The starting design is an 81-residue minibinder that lays a four-stranded sheet against its target, a bacterial two-component system response regulator.

Target sequence: MLKDIVTKAGMEVVGEAANGQEAIDKYNELKPDVVTMDITMPVMDGIQAIKEIKKQDPAAKIIVCSAMGQQAMVIEAIQAGAKDFIVKPFQANRVIEAIQKVIRG

Starting design: GGHGRPSSLRILIKYVEEGDRWEVIIIVFLSNPTRRNVRRLERLLRRLARLLRRRFRVRVRRDYNPAYGSTWWLIVIEPRR

The predicted pose of the binder on its target:
């Protein structure tokens, strides 16, 4: 779903992670232009991954993916260093706009 | 408290829908807040919420996070029943 949206818009998915630790490892290996970090489950694992990635690379560009009703966790993730958030279910144009805005810096 | 740095404002607004449910999420971050700027912004956001409550259910939450030196407001707008 998210992968299909970004690929159709001409972006390349260079990696995927199933959990926060794998996300940290993949970030260090692949050094992507932007990370989408899903915090729907497990929530704390994703926020901790954001903190660790930003600690290792303060320039990391991270977008949080959440579900409706997770606003408090979104706030914590943004304060941990995420640049923006998107909410499930995704609307393609909103996702692409958020990614492009974050990449522009 | 900060390092004598000026206050700065960041606003995030998102519209979300899932089936028949929708919500608008507004998050306001005030970094290096002063007491005056917090009061001014709180007054503005309370007025906005009061106007919106005429048509919608509006939830407002505010907190200060000392780890980041910022005050934030969360405004969630959704349909009344």
């Amino acid at each position: 779903m998210l992968k299909d949206i970004v690929t159709k818009a001409g972006m390349e998915v260079v990696g995927e992670a199933a959990n926060g630790q794998e996300a940290i490892d993949k970030y260090n290996e692949l050094k992507p232009d932007v990370v989408t970090m899903d915090i729907t489950m497990p929530v704390m694992d994703g926020i901790q991954a954001i903190k660790e990635i930003k600690k290792q690379d303060p320039a990391a560009k991270i977008i949080v993916c959440s579900a409706m009703g997770q606003q408090a966790m979104v706030i914590e993730a943004i304060q941990a260093g995420a640049k923006d958030f998107i909410v499930k279910p995704f609307q393609a144009n909103r996702v692409i706009e958020a990614i492009q805005k974050v990449i522009r810096g | 408290g900060g390092h004598g740095r000026p206050s700065s404002l960041r606003i995030l607004i998102k519209y979300v829908e899932e089936g028949d449910r929708w919500e608008v999420i507004i998050i306001v971050f005030l970094s290096n807040p002063t007491r005056r700027n917090v009061r001014r912004l709180e007054r503005l956001l309370r007025r906005l919420a009061r106007l919106l409550r005429r048509r919608f259910r509006v939830r407002v939450r505010r907190d200060y996070n000392p780890a980041y030196g910022s005050t934030w407001w969360l405004i969630v707008i959704e349909p009344r029943r």

On the binder's first strand, K14 forms a salt bridge with target D84, and R10 and K14 hydrogen bond to the backbone of target K83 and F85, respectively. Binder L12, I25, I27, F29, W72 and L74 cover a largely hydrophobic patch around target I75, I78 and F85. At one end, binder V16 rests on target M68 and V87, and binder E23 hydrogen bonds to target Q71. At the other, binder N65, Y68 and S70 gather around target Q79.

All structures and binding effects here are computed, and none has been tested by experiment. Each trial makes its substitutions in the running best, initially the starting design, and is compared with it.

What does W22I+S70Q do to the interface?

Result: Computed binding is essentially unchanged. Binder position 22 has no steady target contact as either residue, and Q70 hydrogen bonds to target Q79 just as serine does. Neither substitution is kept.

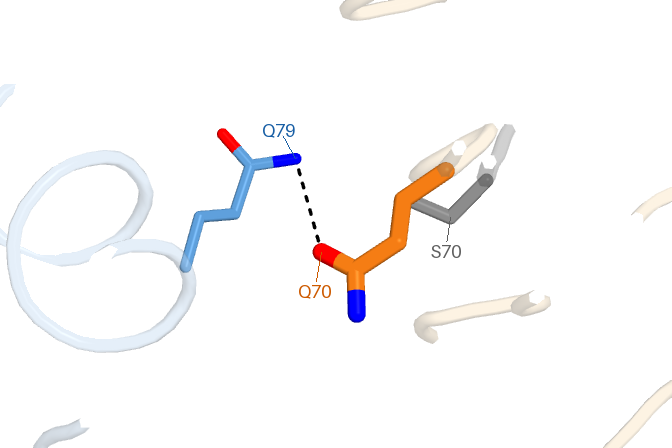
S70Q beside target Q79, with the old side chain gray, the new one orange and the target blue. Only one of the repeated predictions is pictured each time, with dashes for its possible hydrogen bonds; the text counts only contacts that most of the models share.

What if L12F+F29I adds a ring to the first strand and removes one from the second?

Result: The modelled interaction gets stronger, and this becomes the running best. Binder F12 lies against target I78 and F85, as leucine does. I29 touches only target I78, giving up I75 and Q79, and binder R10 loses its hydrogen bond to the target K83 backbone. The larger ring at 12 may fill the hydrophobic patch better, but the two substitutions cannot be credited separately.

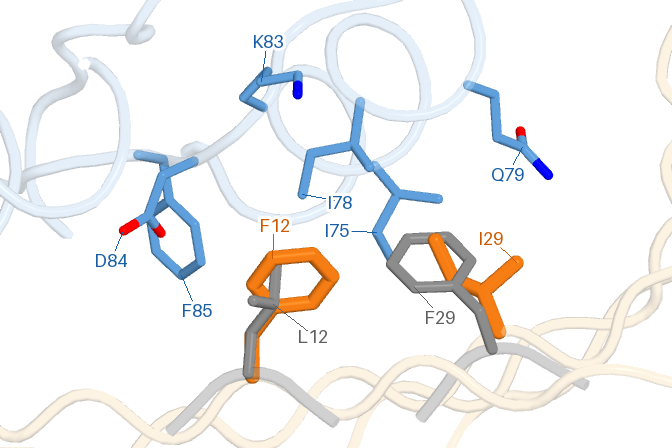
L12F+F29I with target I75, I78, Q79, K83, D84 and F85.

How does the binder take the two new charges of A67K+S70E?

Result: Computed binding goes up, and both are carried forward. Binder E70 keeps the hydrogen bond to target Q79, and a carboxylate may be a better acceptor than serine or glutamine. In the loop, A67 has no steady contact, whereas K67 comes near target K51, a like charge. The contacts alone do not explain the gain.

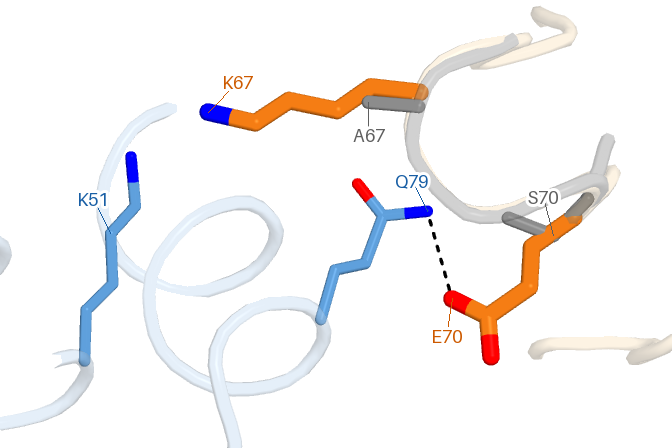
S70E and A67K with target K51 and Q79.

What comes of V16Y+W72L?

Result: It is predicted to impair binding severely, so the running best stands. Binder V16 touches target M68 and V87, but tyrosine keeps only M68, suggesting a poor fit for a large ring. On the fourth strand, L72 still meets target I75, though with less surface to offer than tryptophan.

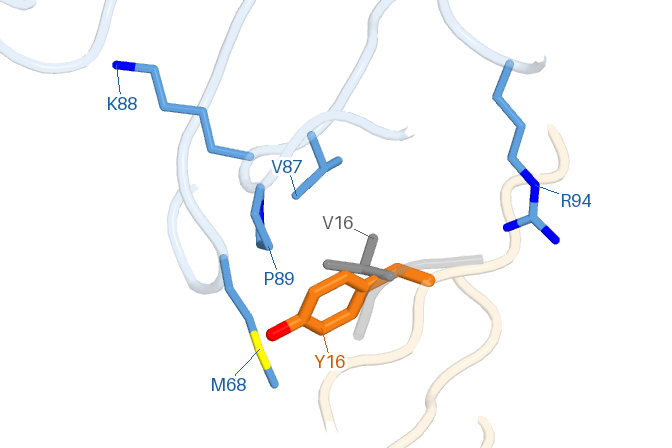
V16Y with target M68, V87, K88, P89 and R94.

What happens when K14L+Y15F makes the first strand more hydrophobic?

Result: The modelled interaction gets much weaker, and the pair is dropped. Binder L14 rests against target F85, V87 and R94, but the salt bridge to D84 and the hydrogen bond to the F85 backbone are gone. F15 also loses the tyrosine's contact with target R94. Nonpolar contact seems a poor trade for the lysine's polar links.

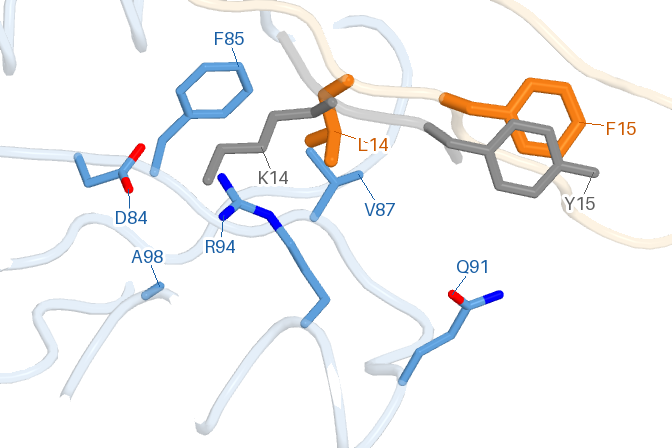
K14L+Y15F with target D84, F85, V87, Q91, R94 and A98.

How do the conservative substitutions E23Q+L74M fare?

Result: Computed binding goes down, and neither is kept. Binder Q23 stays against target M68 but loses the hydrogen bond to Q71. M74 reaches target I75 as well as Q71, the leucine's only partner in the running best. The lost hydrogen bond may outweigh that added contact.

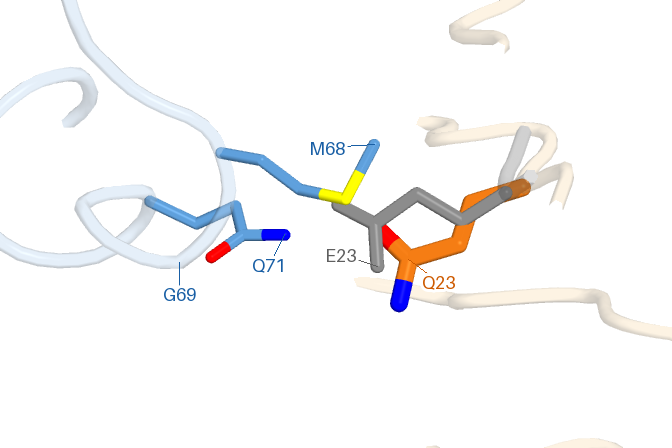
E23Q with target M68, G69 and Q71.

What about K14N+V24L, which puts a neutral polar residue at 14?

Result: Computed binding falls sharply, leaving the running best in place. Binder N14 retains its packing and hydrogen bond with target F85 and adds a hydrogen bond to R94, but has no salt bridge to D84. Binder position 24 makes no steady contact either way, while I25 gains one with target F85. Both replacements of K14 lose the salt bridge, which suggests that its charge matters.

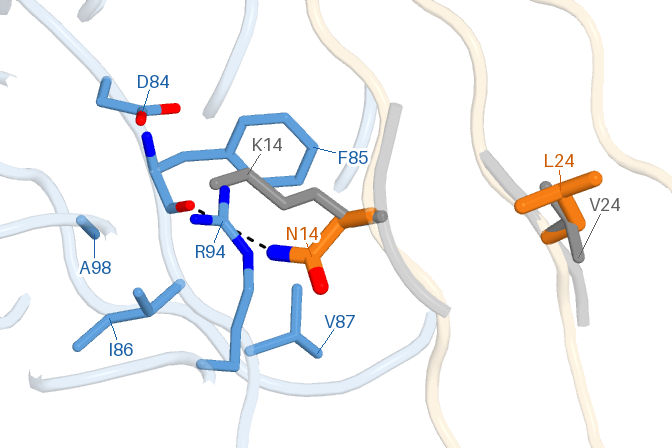
K14N+V24L with target D84, F85, I86, V87, R94 and A98.

What follows from replacing two aromatic residues, in F12D+Y68I?

Result: The pair is predicted to impair binding greatly and is discarded. The model cannot place this binder reliably, so its contacts are unknown. In the running best, F12 covers target I78, D84 and F85, and Y68 lies on target Q79 and A80. Aspartate at 12 would put a negative charge beside hydrophobic residues and another acid, a plausible cause.

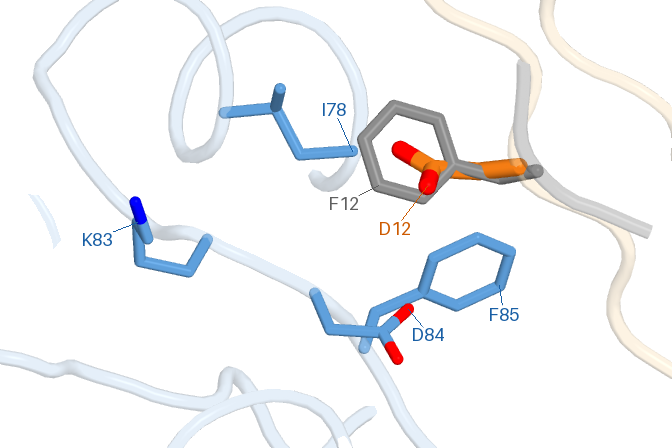
F12D laid onto the earlier design's pose, with target I78, K83, D84 and F85.

How does the first strand respond to R10Y+Y15L?

Result: The modelled interaction gets weaker, so the running best stays. Binder R10 only grazes target I78 and A82, and Y10 finds no steady partner. L15 exchanges the tyrosine's packing on target R94 for a backbone hydrogen bond to it, and binder F12 loses touch with target D84. The lost packing may account for the decline.

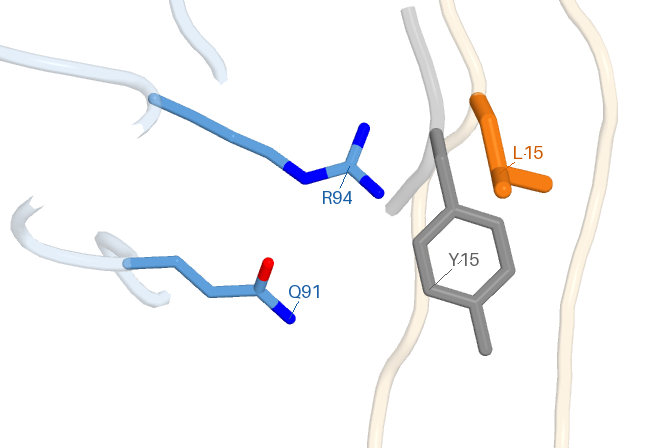
Y15L with target Q91 and R94.

What does Y68Q+E70L do around target Q79?

Result: Computed binding goes down steeply, and the pair is set aside. Binder Q68 still touches target Q79 and gains a hydrogen bond to its backbone, but leaves A80. L70 touches Q79 without the glutamate's hydrogen bond. Binder N65 also stops packing on Q79, and K67 is no longer near target K51. This corner may depend on a ring at 68, a polar side chain at 70, or both.

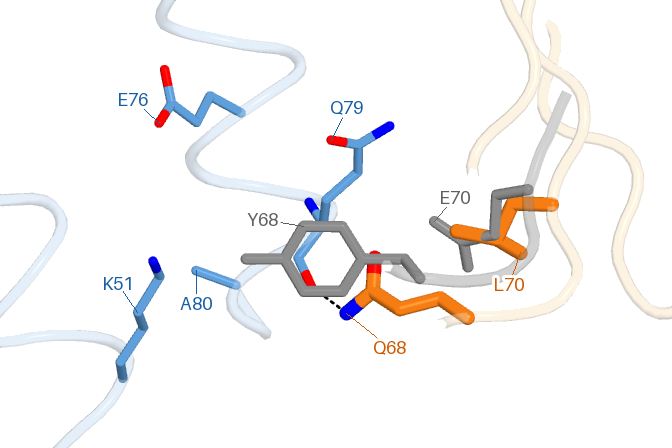
Y68Q+E70L with target K51, E76, Q79 and A80.

What if E18R+E23Q removes two acids?

Result: The modelled interaction gets far weaker, with no dependable binding pose, and neither is retained. In the running best, E18 touches target M68 and P89, while E23 touches M68 and hydrogen bonds to Q71. E23Q loses that bond in the earlier trial, and the charge reversal at 18 may add to the damage.

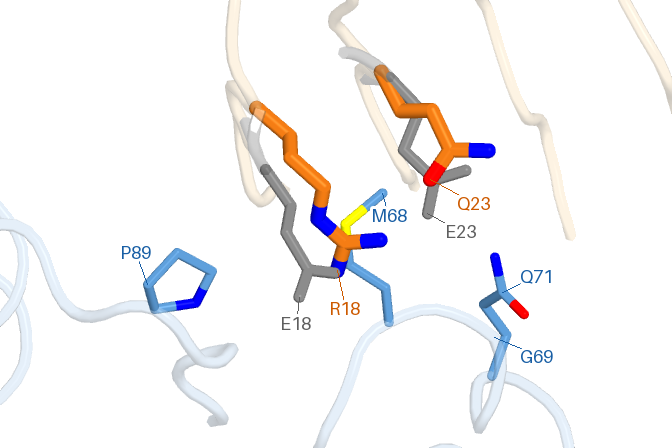
E23Q and E18R laid onto the earlier design's pose, with target M68, G69, Q71 and P89.

Where does I27L+Y68P lead?

Result: It is predicted to impair binding heavily and is dropped, its placement left uncertain. Binder I27 sits on target I75 and F85, where leucine's different branching might fit less well. Proline at 68 removes the ring that covers target Q79 and A80 and may also distort the loop.

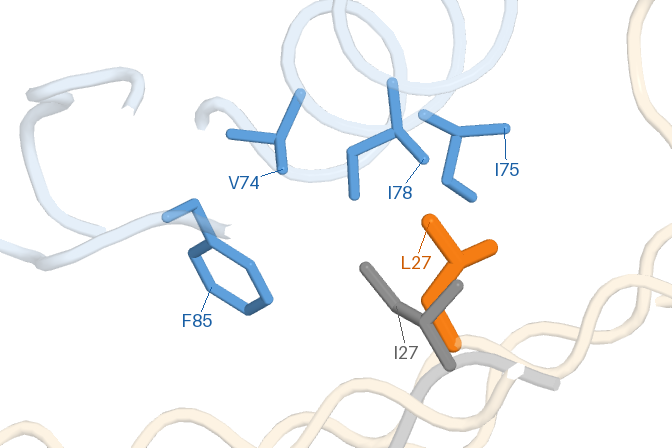
I27L laid onto the earlier design's pose, with target V74, I75, I78 and F85.

What is the effect of two smaller side chains, in V16A+I25T?

Result: Computed binding goes up, giving a new running best. Binder A16 keeps valine's contacts with target M68 and V87. T25 lies against target Q71, as isoleucine does, and adds a hydrogen bond to it. Threonine keeps the beta branching that suits a strand while offering the amide a polar partner, a likely source of the gain, though it is not tested alone.

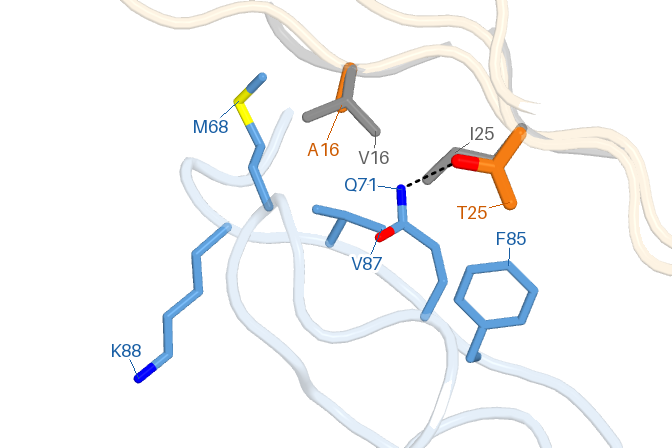
V16A+I25T with target M68, Q71, F85, V87 and K88.

What happens with the polar pair A16D+L74Q?

Result: Computed binding drops a long way, no pose is trustworthy, and the running best holds. Aspartate would press a charge against target M68 and V87, the hydrophobic neighbors of binder A16. Q74 replaces the leucine that lies against target Q71, and may fit there less well.

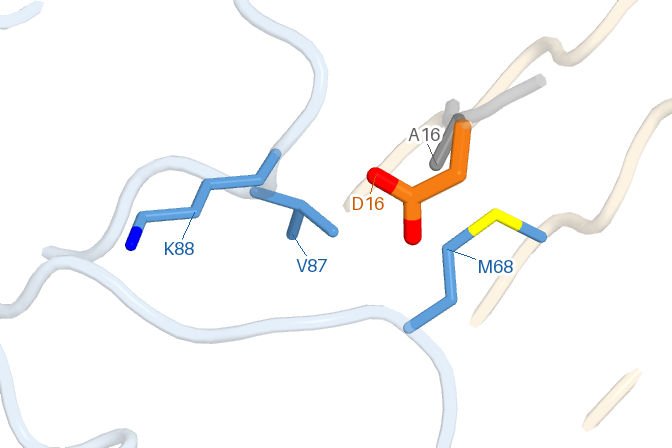
A16D laid onto the earlier design's pose, with target M68, V87 and K88.

How does the fourth strand take W72V+V76D?

Result: The modelled interaction gets much weaker, and the pair is rejected with its pose unresolved. Binder W72 covers target I75, and binder V76 touches target Q71. Valine offers far less surface than tryptophan, and aspartate is generally poor in strands, so either could be responsible.

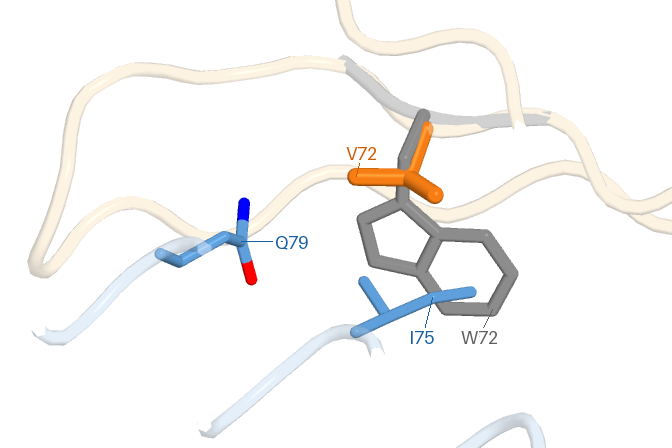
W72V laid onto the earlier design's pose, with target I75 and Q79.

What does E17Q+K67P do at the margins of the interface?

Result: It is predicted to impair binding strongly, gives no reliable pose and is not kept. Binder E17 only brushes target M68, P89 and Q91, and K67 sits near the like charge of target K51. These contacts do not explain the loss, although proline might bend the loop that carries binder Y68.

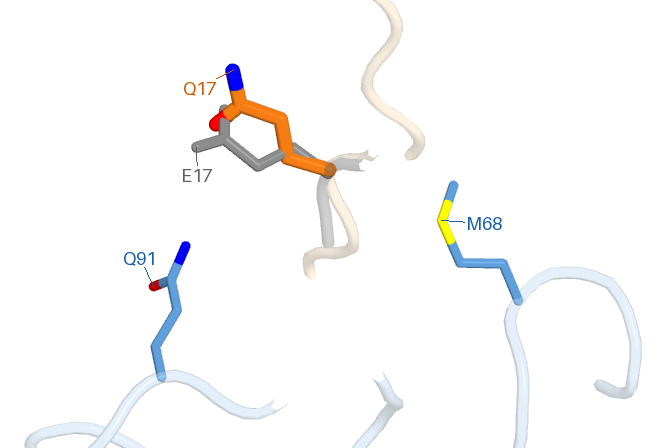
E17Q laid onto the earlier design's pose, with target M68 and Q91.

What about N65D+L74I, which keeps both side chains about the same size?

Result: Computed binding goes down markedly, the pose becomes doubtful, and both are discarded. Binder N65, on the third strand, packs against target Q79 and hydrogen bonds to it. Aspartate lacks the amide's donor group and brings a charge toward target E76. I74 also changes the shape presented to target Q71, so the cause is ambiguous.

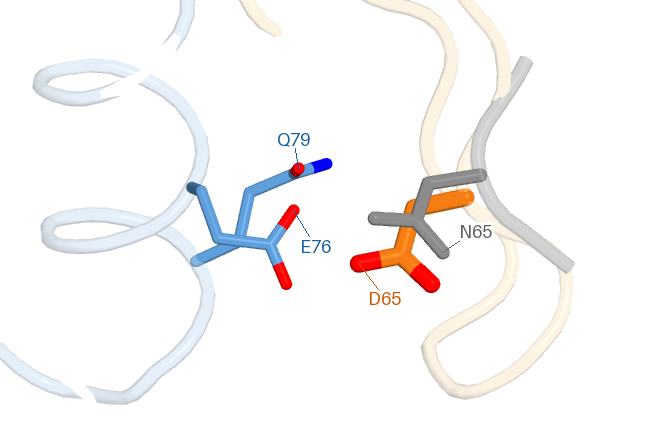
N65D laid onto the earlier design's pose, with target E76 and Q79.

And what does E17S+L74A do?

Result: The modelled interaction gets far weaker, and the running best is unchanged. Binder S17 still skims target M68 and P89 but not Q91, and A74 still touches target Q71. Binder W72 gains contact with target A72, while N65 loses its packing on Q79. Alanine may leave a gap where leucine sits, though the contacts give no clear explanation.

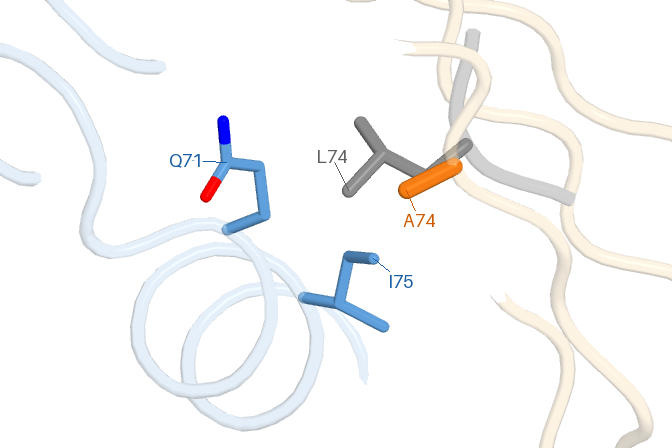
L74A with target Q71 and I75.

The best design overall carries L12F+V16A+I25T+F29I+A67K+S70E. Its computed binding is far stronger than that of the starting design, and its interface is modelled with confidence.

Final design: GGHGRPSSLRIFIKYAEEGDRWEVTIIVILSNPTRRNVRRLERLLRRLARLLRRRFRVRVRRDYNPKYGETWWLIVIEPRR

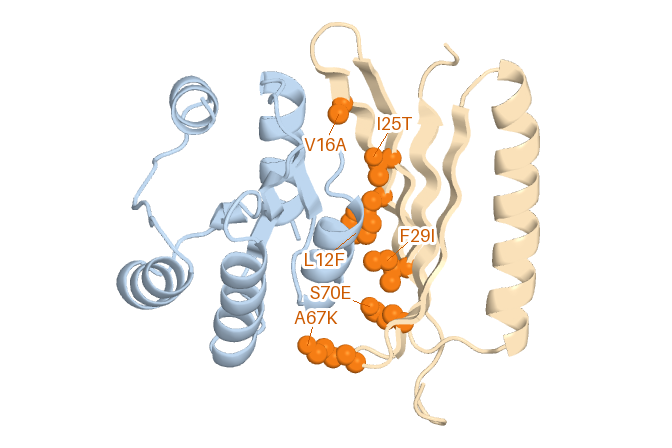
The whole final complex, with the target pale blue, the binder pale orange and the side chains that differ from the start as orange spheres.

So what does this target want from a binder? Because the substitutions come in pairs, each preference is an inference. The predictions favor hydrophobic cover for target I75, I78 and F85, supplied by binder F12, I27, I29 and W72, and a small nonpolar residue at binder position 16 against target M68 and V87.

Around that core they favor specific partners: binder K14 for target D84 and the F85 backbone, and Y15 against target R94. Target Q71 takes hydrogen bonds from binder E23 and T25, with L74 and V76 alongside. Target Q79 takes hydrogen bonds from binder N65 and E70, with the ring of Y68 against it.

The predictions argue against aspartate at binder positions 12, 16, 65 or 76, a bulky ring at 16, and proline at 67 or 68. They also disfavor removing the charge at 14 or 23, shrinking W72, and replacing Y68 or L74, even where the newcomer keeps or adds a contact.